Shaping a nanobody against a YCII-related protein

The surface this nanobody covers is mostly helical, with hydrophobic side chains lying among polar and charged ones. It belongs to a YCII-related domain-containing protein from Micromonospora.

Target sequence: MRFILLKWLDGSGLPDISGWSVADIQRHSSYMDDVNRTIEATGELVSAHELAHPQQAIVVRADGSAPEVDALPAPGRHALAAYWLIDCTDHQRATEIATIISAAPGASALPLNHPIEVRPIMSWSTPMVDALPDWF

Starting nanobody: QVQLVESGGGLVQVGGSLRLSCVVSGSVSANAVIGWYRQAPGKRREMVADIFFFDITFYAGSVKGRFTISRDNAKKTSYLQMNNVKPEDTGVYYCRLRSEGSYWGQGTQVTVSS

A model of the two together, with the target as the first chain:
């Protein structure tokens, strides 16, 4: 089964790392690299990426309006910081993986316990011409 | 300051079982991750199993269902139970601890014979 794991910024913009030492930043990065390598080694990692700063986001609507630049951060509009696309047995396994990501070390090596959204990915296939439903 | 000592390696017949132990000495944080790695002759060191907090476990596909990682926090010991061993399981097995830093044991040889 496929799940997407979503790490959101806290709704106001950039994460607050002002209290972090250089060692704290390095420890966090090493932990996340180790987690990604571990999930990859089990065959459960499809892809994972950190996203660019929210100020680089553009919002596009097909209503003739110009693309919104500088759309994030904004009140009531959360910015995605990172995602993991995983392929695992079930929702319980996805929760275990999300737990490891959530507890990444922060300032003074204390776990962040950052919320990680776990959402199943709906699977669909393009119908083959020979396999179309009756109403085709 | 932190030291890891593996034991329990040796000769085992194909289809047999072996239990490796890793005793951790020194000061270790509660969030430490313990893993087992192996290196076969002419190959790079590869992950076998990891155990995270809440006993959340990860296994390489080649050992899943045959090997079980566990730990006993009171004894500061990790175990790798190797069942239904194959010739491909032959190699040097290393215990690894990840905490403030990364620490390795000296390794223990496992040889699977037919």
């Amino acid at each position: 089964m496929r799940f997407i794991l979503l790490k959101w910024l806290d709704g106001s913009g950039l994460p607050d790392i002002s209290g972090w030492s250089v060692a704290d930043i390095q420890r966090h990065s090493s932990y996340m690299d180790d987690v990604n390598r571990t999930i990859e080694a089990t065959g459960e990692l499809v892809s994972a990426h950190e996203l660019a700063h929210p100020q680089q986001a553009i919002v596009v609507r097909a209503d003739g309006s110009a693309p919104e630049v500088d759309a994030l951060p904004a009140p009531g509009r959360h910015a995605l910081a990172a995602y993991w696309l995983i392929d695992c047995t079930d929702h319980q396994r996805a929760t275990e993986i999300a737990t490891i990501i959530s507890a990444a070390p922060g300032a003074s090596a204390l776990p962040l316990n950052h919320p990680i959204e776990v959402r199943p990915i709906m699977s669909w296939s393009t119908p083959m011409v020979d396999a179309l439903p009756d109403w085709f | 300051q932190v030291q890891l000592v593996e034991s329990g390696g040796g000769l085992v017949q194909v289809g047999g079982s072996l239990r490796l132990s890793c005793v951790v000495s020194g000061s270790v944080s509660a969030n430490a991750v313990i893993g087992w790695y192996r290196q076969a002759p002419g190959k790079r060191r590869e992950m076998v199993a990891d155990i995270f907090f809440f006993d959340i476990t990860f296994y390489a596909g080649s050992v899943k269902g045959r090997f079980t990682i566990s730990r006993d926090n009171a004894k500061k010991t990790s175990y790798l139970q190797m069942n239904n061993v194959k010739p491909e399981d032959t190699g040097v097995y290393y215990c690894r601890l990840r905490s403030e830093g990364s620490y390795w044991g000296q390794g223990t040889q496992v040889t699977v014979s037919s």

Residues are numbered sequentially along each chain, without an antibody numbering scheme. Structures and binding changes alike come from a computer model's assessment of each variant, and none is measured. Each step makes substitutions in the parent, the best design up to that point.

Problem: What does R98Y, in the nanobody's CDR3 loop, do to binding?

Solution: Predicted affinity is far lower, so the starting design remains the parent. R98 forms a salt bridge with target D34, which neutral tyrosine cannot reproduce. The model finds no reliable placement for the variant, so the lost charge is only a likely cause.

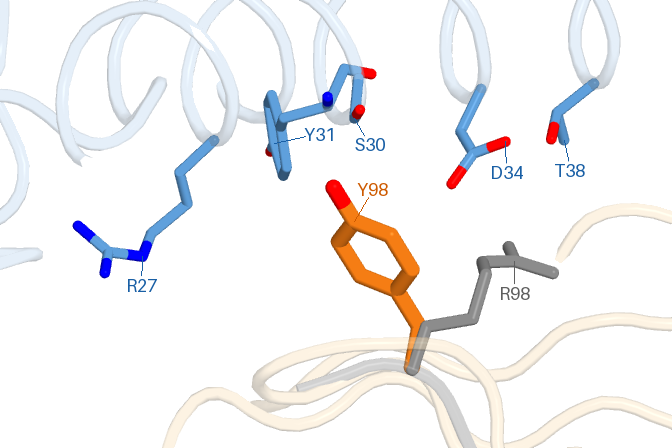
R98Y near target R27, D34 and T38, with the old side chain gray, the new one orange and target residues blue. Only one of the repeated predictions is pictured each time, with dashes for its possible hydrogen bonds; the description keeps to bonds found in a majority of the models.

Problem: How does F52L, in CDR2, compare with the parent?

Solution: The variant is expected to be a much weaker binder and is dropped. F52 rests against target I100, while the leucine version has no dependable pose. Leucine is also hydrophobic, so the ring's size or flat shape may matter.

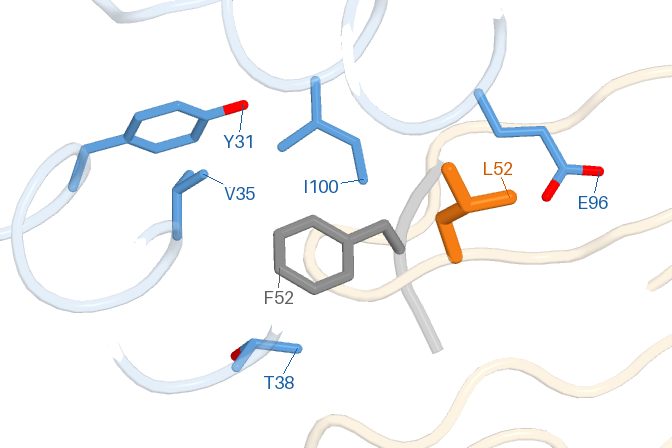
F52L with target Y31, V35, T38 and I100.

Problem: What happens when F52I is paired with I56Y, also in CDR2?

Solution: Predicted affinity falls steeply, and neither is kept. The parent's F52 meets target I100, and its I56 lies against target E96, T99 and I100. Removing one ring and adding another may spoil this shared fit, but the variant's pose is too uncertain to tell.

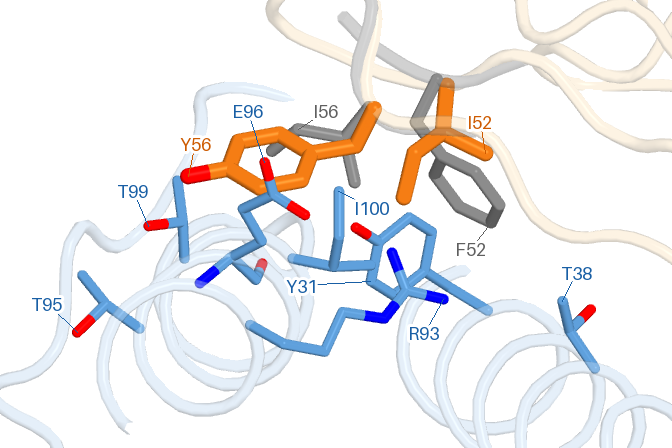
F52I and I56Y with target Y31, E96, T99 and I100.

Problem: What comes of A32Y in CDR1 together with F53M in CDR2?

Solution: Predicted affinity is higher, and this variant becomes the parent. F53 lies against target T99, I100 and A103; M53 keeps the last two and trades T99 for Y31. The nanobody's F52 now reaches target Y31 too. Flexible methionine may let the loop settle more closely. Position 32 makes no consistent target contact before or after, but an indirect contribution cannot be excluded.

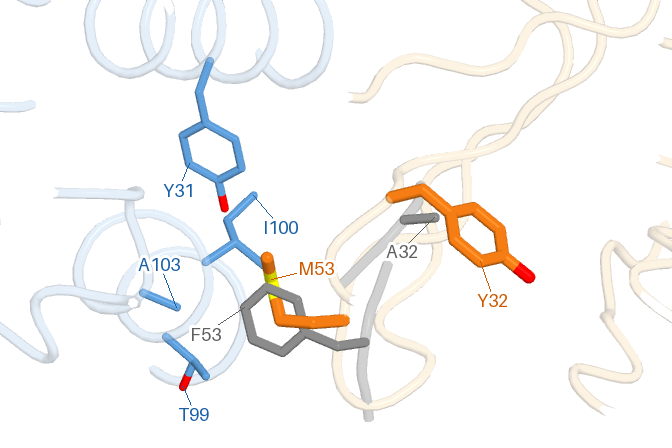
F53M and A32Y with target Y31, T99, I100 and A103.

Problem: How does the nanobody respond to F58H in CDR2 plus R98K?

Solution: A much weaker binder is expected, with no trustworthy pose, and the parent stands. F58 nestles among target T38, T42, R93, I97 and I100, a setting that probably suits polar histidine poorly. Lysine keeps the charge that R98 offers target D34 but changes its reach and geometry. Either could be responsible.

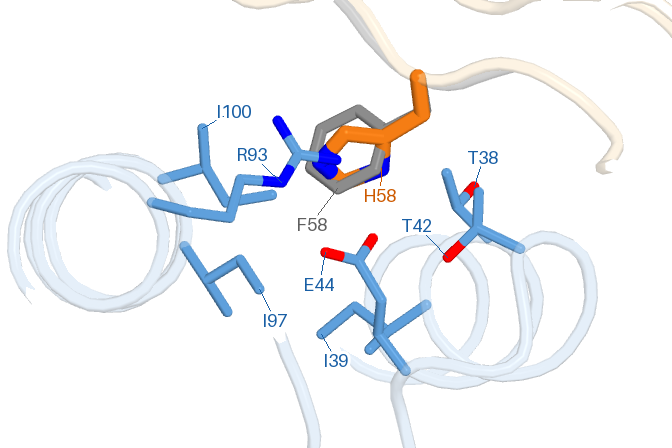
F58H with target T38, T42, R93, I97 and I100.

Problem: What is the effect of F52D with I56A?

Solution: Predicted affinity is far below the parent's, and the pair is discarded. F52 now covers target Y31, V35, T38 and I100, where aspartate would put a charge against largely nonpolar surface. Alanine removes most of the side chain that meets target E96, T99 and I100. Both are plausible costs, though no clear pose emerges.

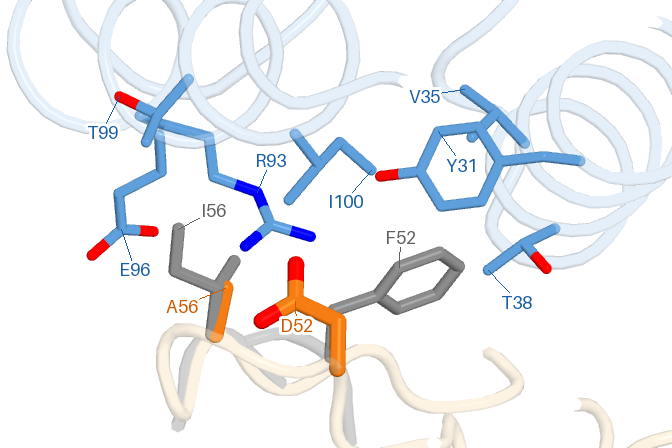
F52D and I56A with target Y31, V35, E96, T99 and I100.

Problem: How does F52L fare alongside F58W?

Solution: This variant is expected to bind much more weakly and is set aside. Both original rings touch target T38 and I100, and the model cannot confidently dock their replacements. Since F52L alone is costly in the starting design, this step says little about tryptophan at 58.

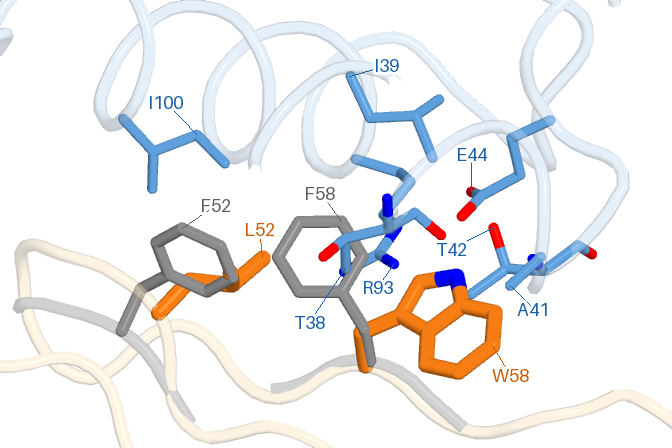
F52L and F58W with target T38, T42, R93 and I100.

Problem: What does F52W do on its own?

Solution: Predicted affinity drops sharply, so F52 stays. Tryptophan offers a larger aromatic face to target Y31, V35, T38 and I100, yet the variant has no reliable pose. The extra bulk may be hard to accommodate in this parent.

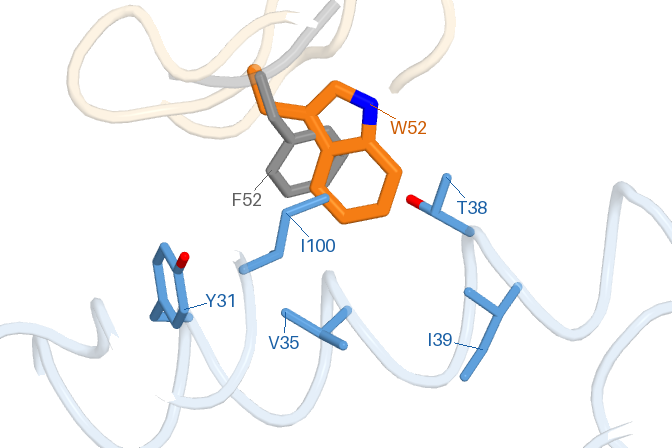
F52W with target Y31, V35, T38 and I100.

Problem: What follows from the single substitution F58A?

Solution: The result is expected to be a far weaker binder and is not kept. A58 only grazes target T38, T42 and R93, and no longer reaches I97 or I100. The nanobody's M53 also leaves target Y31 and I100 and picks up P111. The ring at 58 therefore seems both to fill its own site and to hold the loop in place.

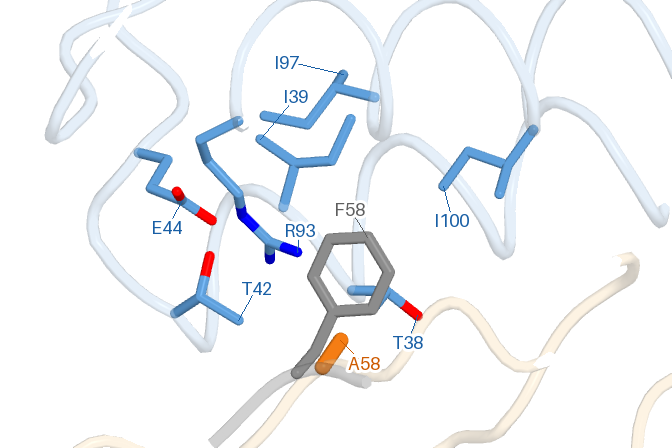
F58A with target T38, T42, R93, I97 and I100.

Problem: How does I56Q change the prediction?

Solution: Predicted affinity is much lower, and the parent is unchanged. I56 presses a branched hydrocarbon against target E96, T99 and I100. Glutamine's polar amide probably suits that spot less well, although there is no convincing pose to inspect.

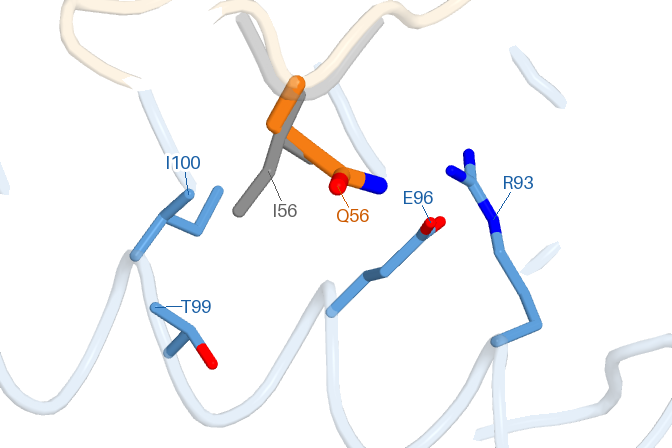
I56Q with target E96, T99 and I100.

Problem: What happens with R96M, in CDR3?

Solution: Predicted affinity is about the same, so R96 remains. Here the arginine only brushes target D34, and methionine makes no lasting contact. There appears to be little to lose.

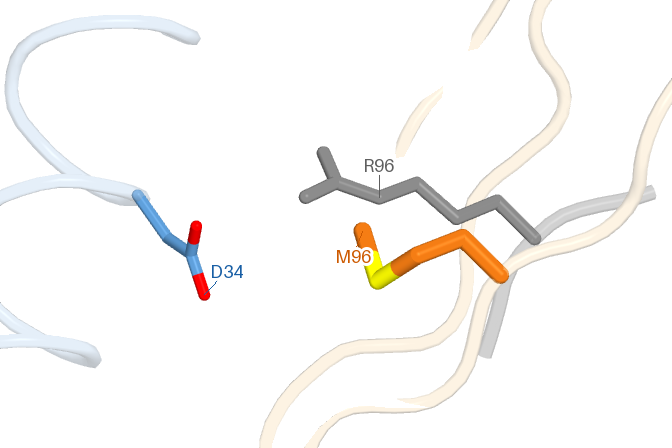
R96M with target D34.

Problem: What do I56F and F58H do together?

Solution: The pair is expected to give a much weaker binder and goes no further. It puts a bulkier residue by target T99 and I100 and a more polar one by I97 and I100. The pose is unresolved, and neither substitution is tested alone, so their effects cannot be separated.

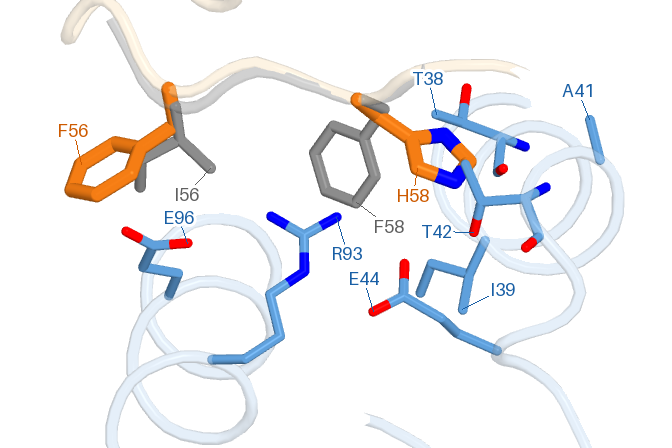
I56F and F58H with target T38, T42, R93 and E96.

Problem: Where does D50F, in CDR2, lead when combined with F58L?

Solution: Predicted affinity is again far lower, and both are dropped. D50 hydrogen-bonds to target T38, which a phenylalanine side chain cannot do, while leucine would probably fill less of the site between target T42 and I100. Without a credible pose, both explanations are tentative.

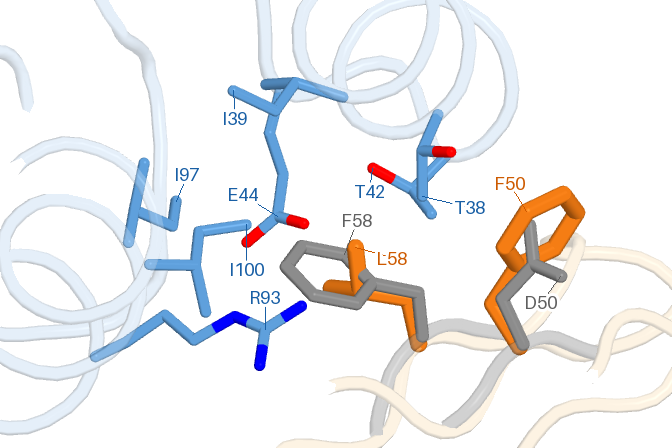
D50F and F58L with target T38, T42, I97 and I100.

Problem: What about D50W with M53F?

Solution: Much weaker binding is expected, so the parent holds. Tryptophan replaces the small hydrogen-bonding partner of target T38, and the original phenylalanine returns where M53 meets target Y31, I100 and A103. The variant cannot be placed with confidence. Since the starting design accommodates F53, crowding at 50 is the likelier problem, though this is not isolated.

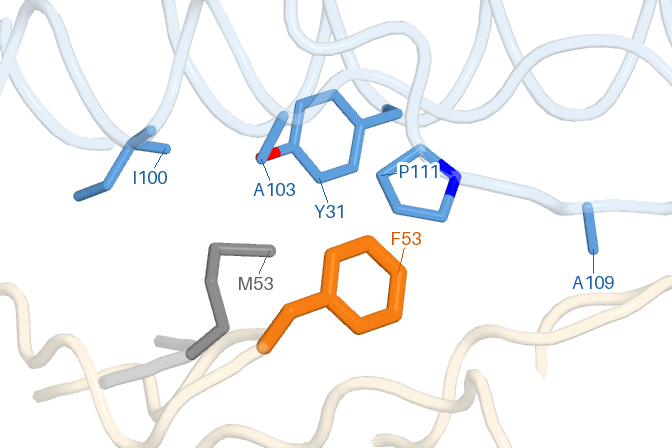
M53F with target Y31, I100 and A103.

Problem: How does Y59V, at the end of CDR2, affect the design?

Solution: It is expected to be a stronger binder and becomes the new parent. Tyrosine and valine both just skim target T42, so the differences lie elsewhere. Framework residue M47 gains contact with target T38, and G61 forms a backbone-to-backbone hydrogen bond with target A41. The nanobody's E100 swaps its salt bridge to target R27 for a backbone hydrogen bond, and M53 loses target Y31. The smaller side chain may let the framework approach more closely.

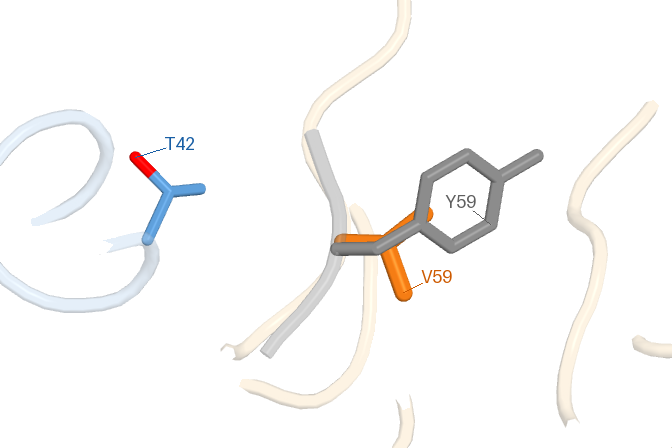
Y59V with target T42.

Problem: What does F52W do in this parent, paired with S99D in CDR3?

Solution: Predicted affinity rises, and both substitutions carry forward. W52 keeps the contacts with target Y31, V35, T38 and I100 and adds D34. S99 lightly touches target R27, whereas D99 has no steady partner. M53 regains target Y31 and the nanobody's E100 meets target A109, while the hydrogen bonds from D50 to target T38 and from E100 to target R27 disappear.

The broader ring may help, but F52W alone sharply lowers predicted affinity in the earlier parent. Its fit could depend on Y59V, S99D or both.

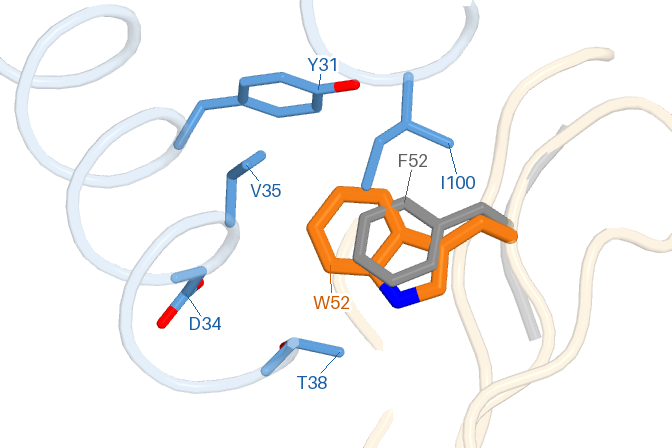
F52W with target Y31, D34, V35, T38 and I100.

Problem: What is the result of R96Y?

Solution: Predicted affinity is essentially level, and R96 stays. In this parent it forms a salt bridge with target D34, which tyrosine replaces with a hydrogen bond. D50 recovers its bond to target T38, R98 gains packing and a hydrogen bond with target S30, and M53 loses target Y31. These changes may roughly cancel.

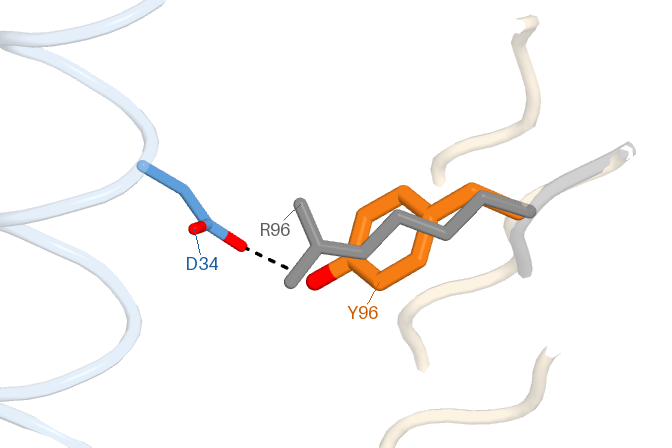
R96Y with target D34.

The best design carries A32Y, F52W, F53M, Y59V and S99D. It has a confidently modelled interface and is expected to be a far stronger binder than the starting nanobody.

Final sequence: QVQLVESGGGLVQVGGSLRLSCVVSGSVSANYVIGWYRQAPGKRREMVADIWMFDITFVAGSVKGRFTISRDNAKKTSYLQMNNVKPEDTGVYYCRLRDEGSYWGQGTQVTVSS

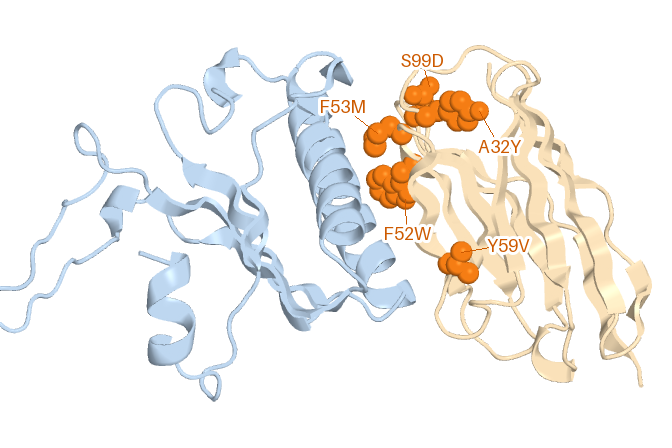
The final complex, with the target pale blue, the nanobody pale orange and side chains that differ from the start as orange spheres.

The predictions favor a hydrophobic CDR2 gathered around target I100. That means phenylalanine at nanobody position 58, isoleucine at 56 and an aromatic ring at 52, with tryptophan favored only alongside V59 and D99. Methionine at 53 is favored in a pair with Y32. F54 against target T99 and the backbone hydrogen bond from T57 to target R93 are present in both the starting and final designs but go untested.

Around that core, the predictions favor R98 facing target D34 and valine at 59, which may help the framework reach target T38 and A41. Position 96 tolerates both neutral replacements tried. They argue against shrinking the rings at 52 and 58, putting polar residues at 52, 56 or 58, and replacing R98. Large aromatics at 50 also look unpromising, although that warning, like those on polarity at 52 and 58, rests on paired substitutions.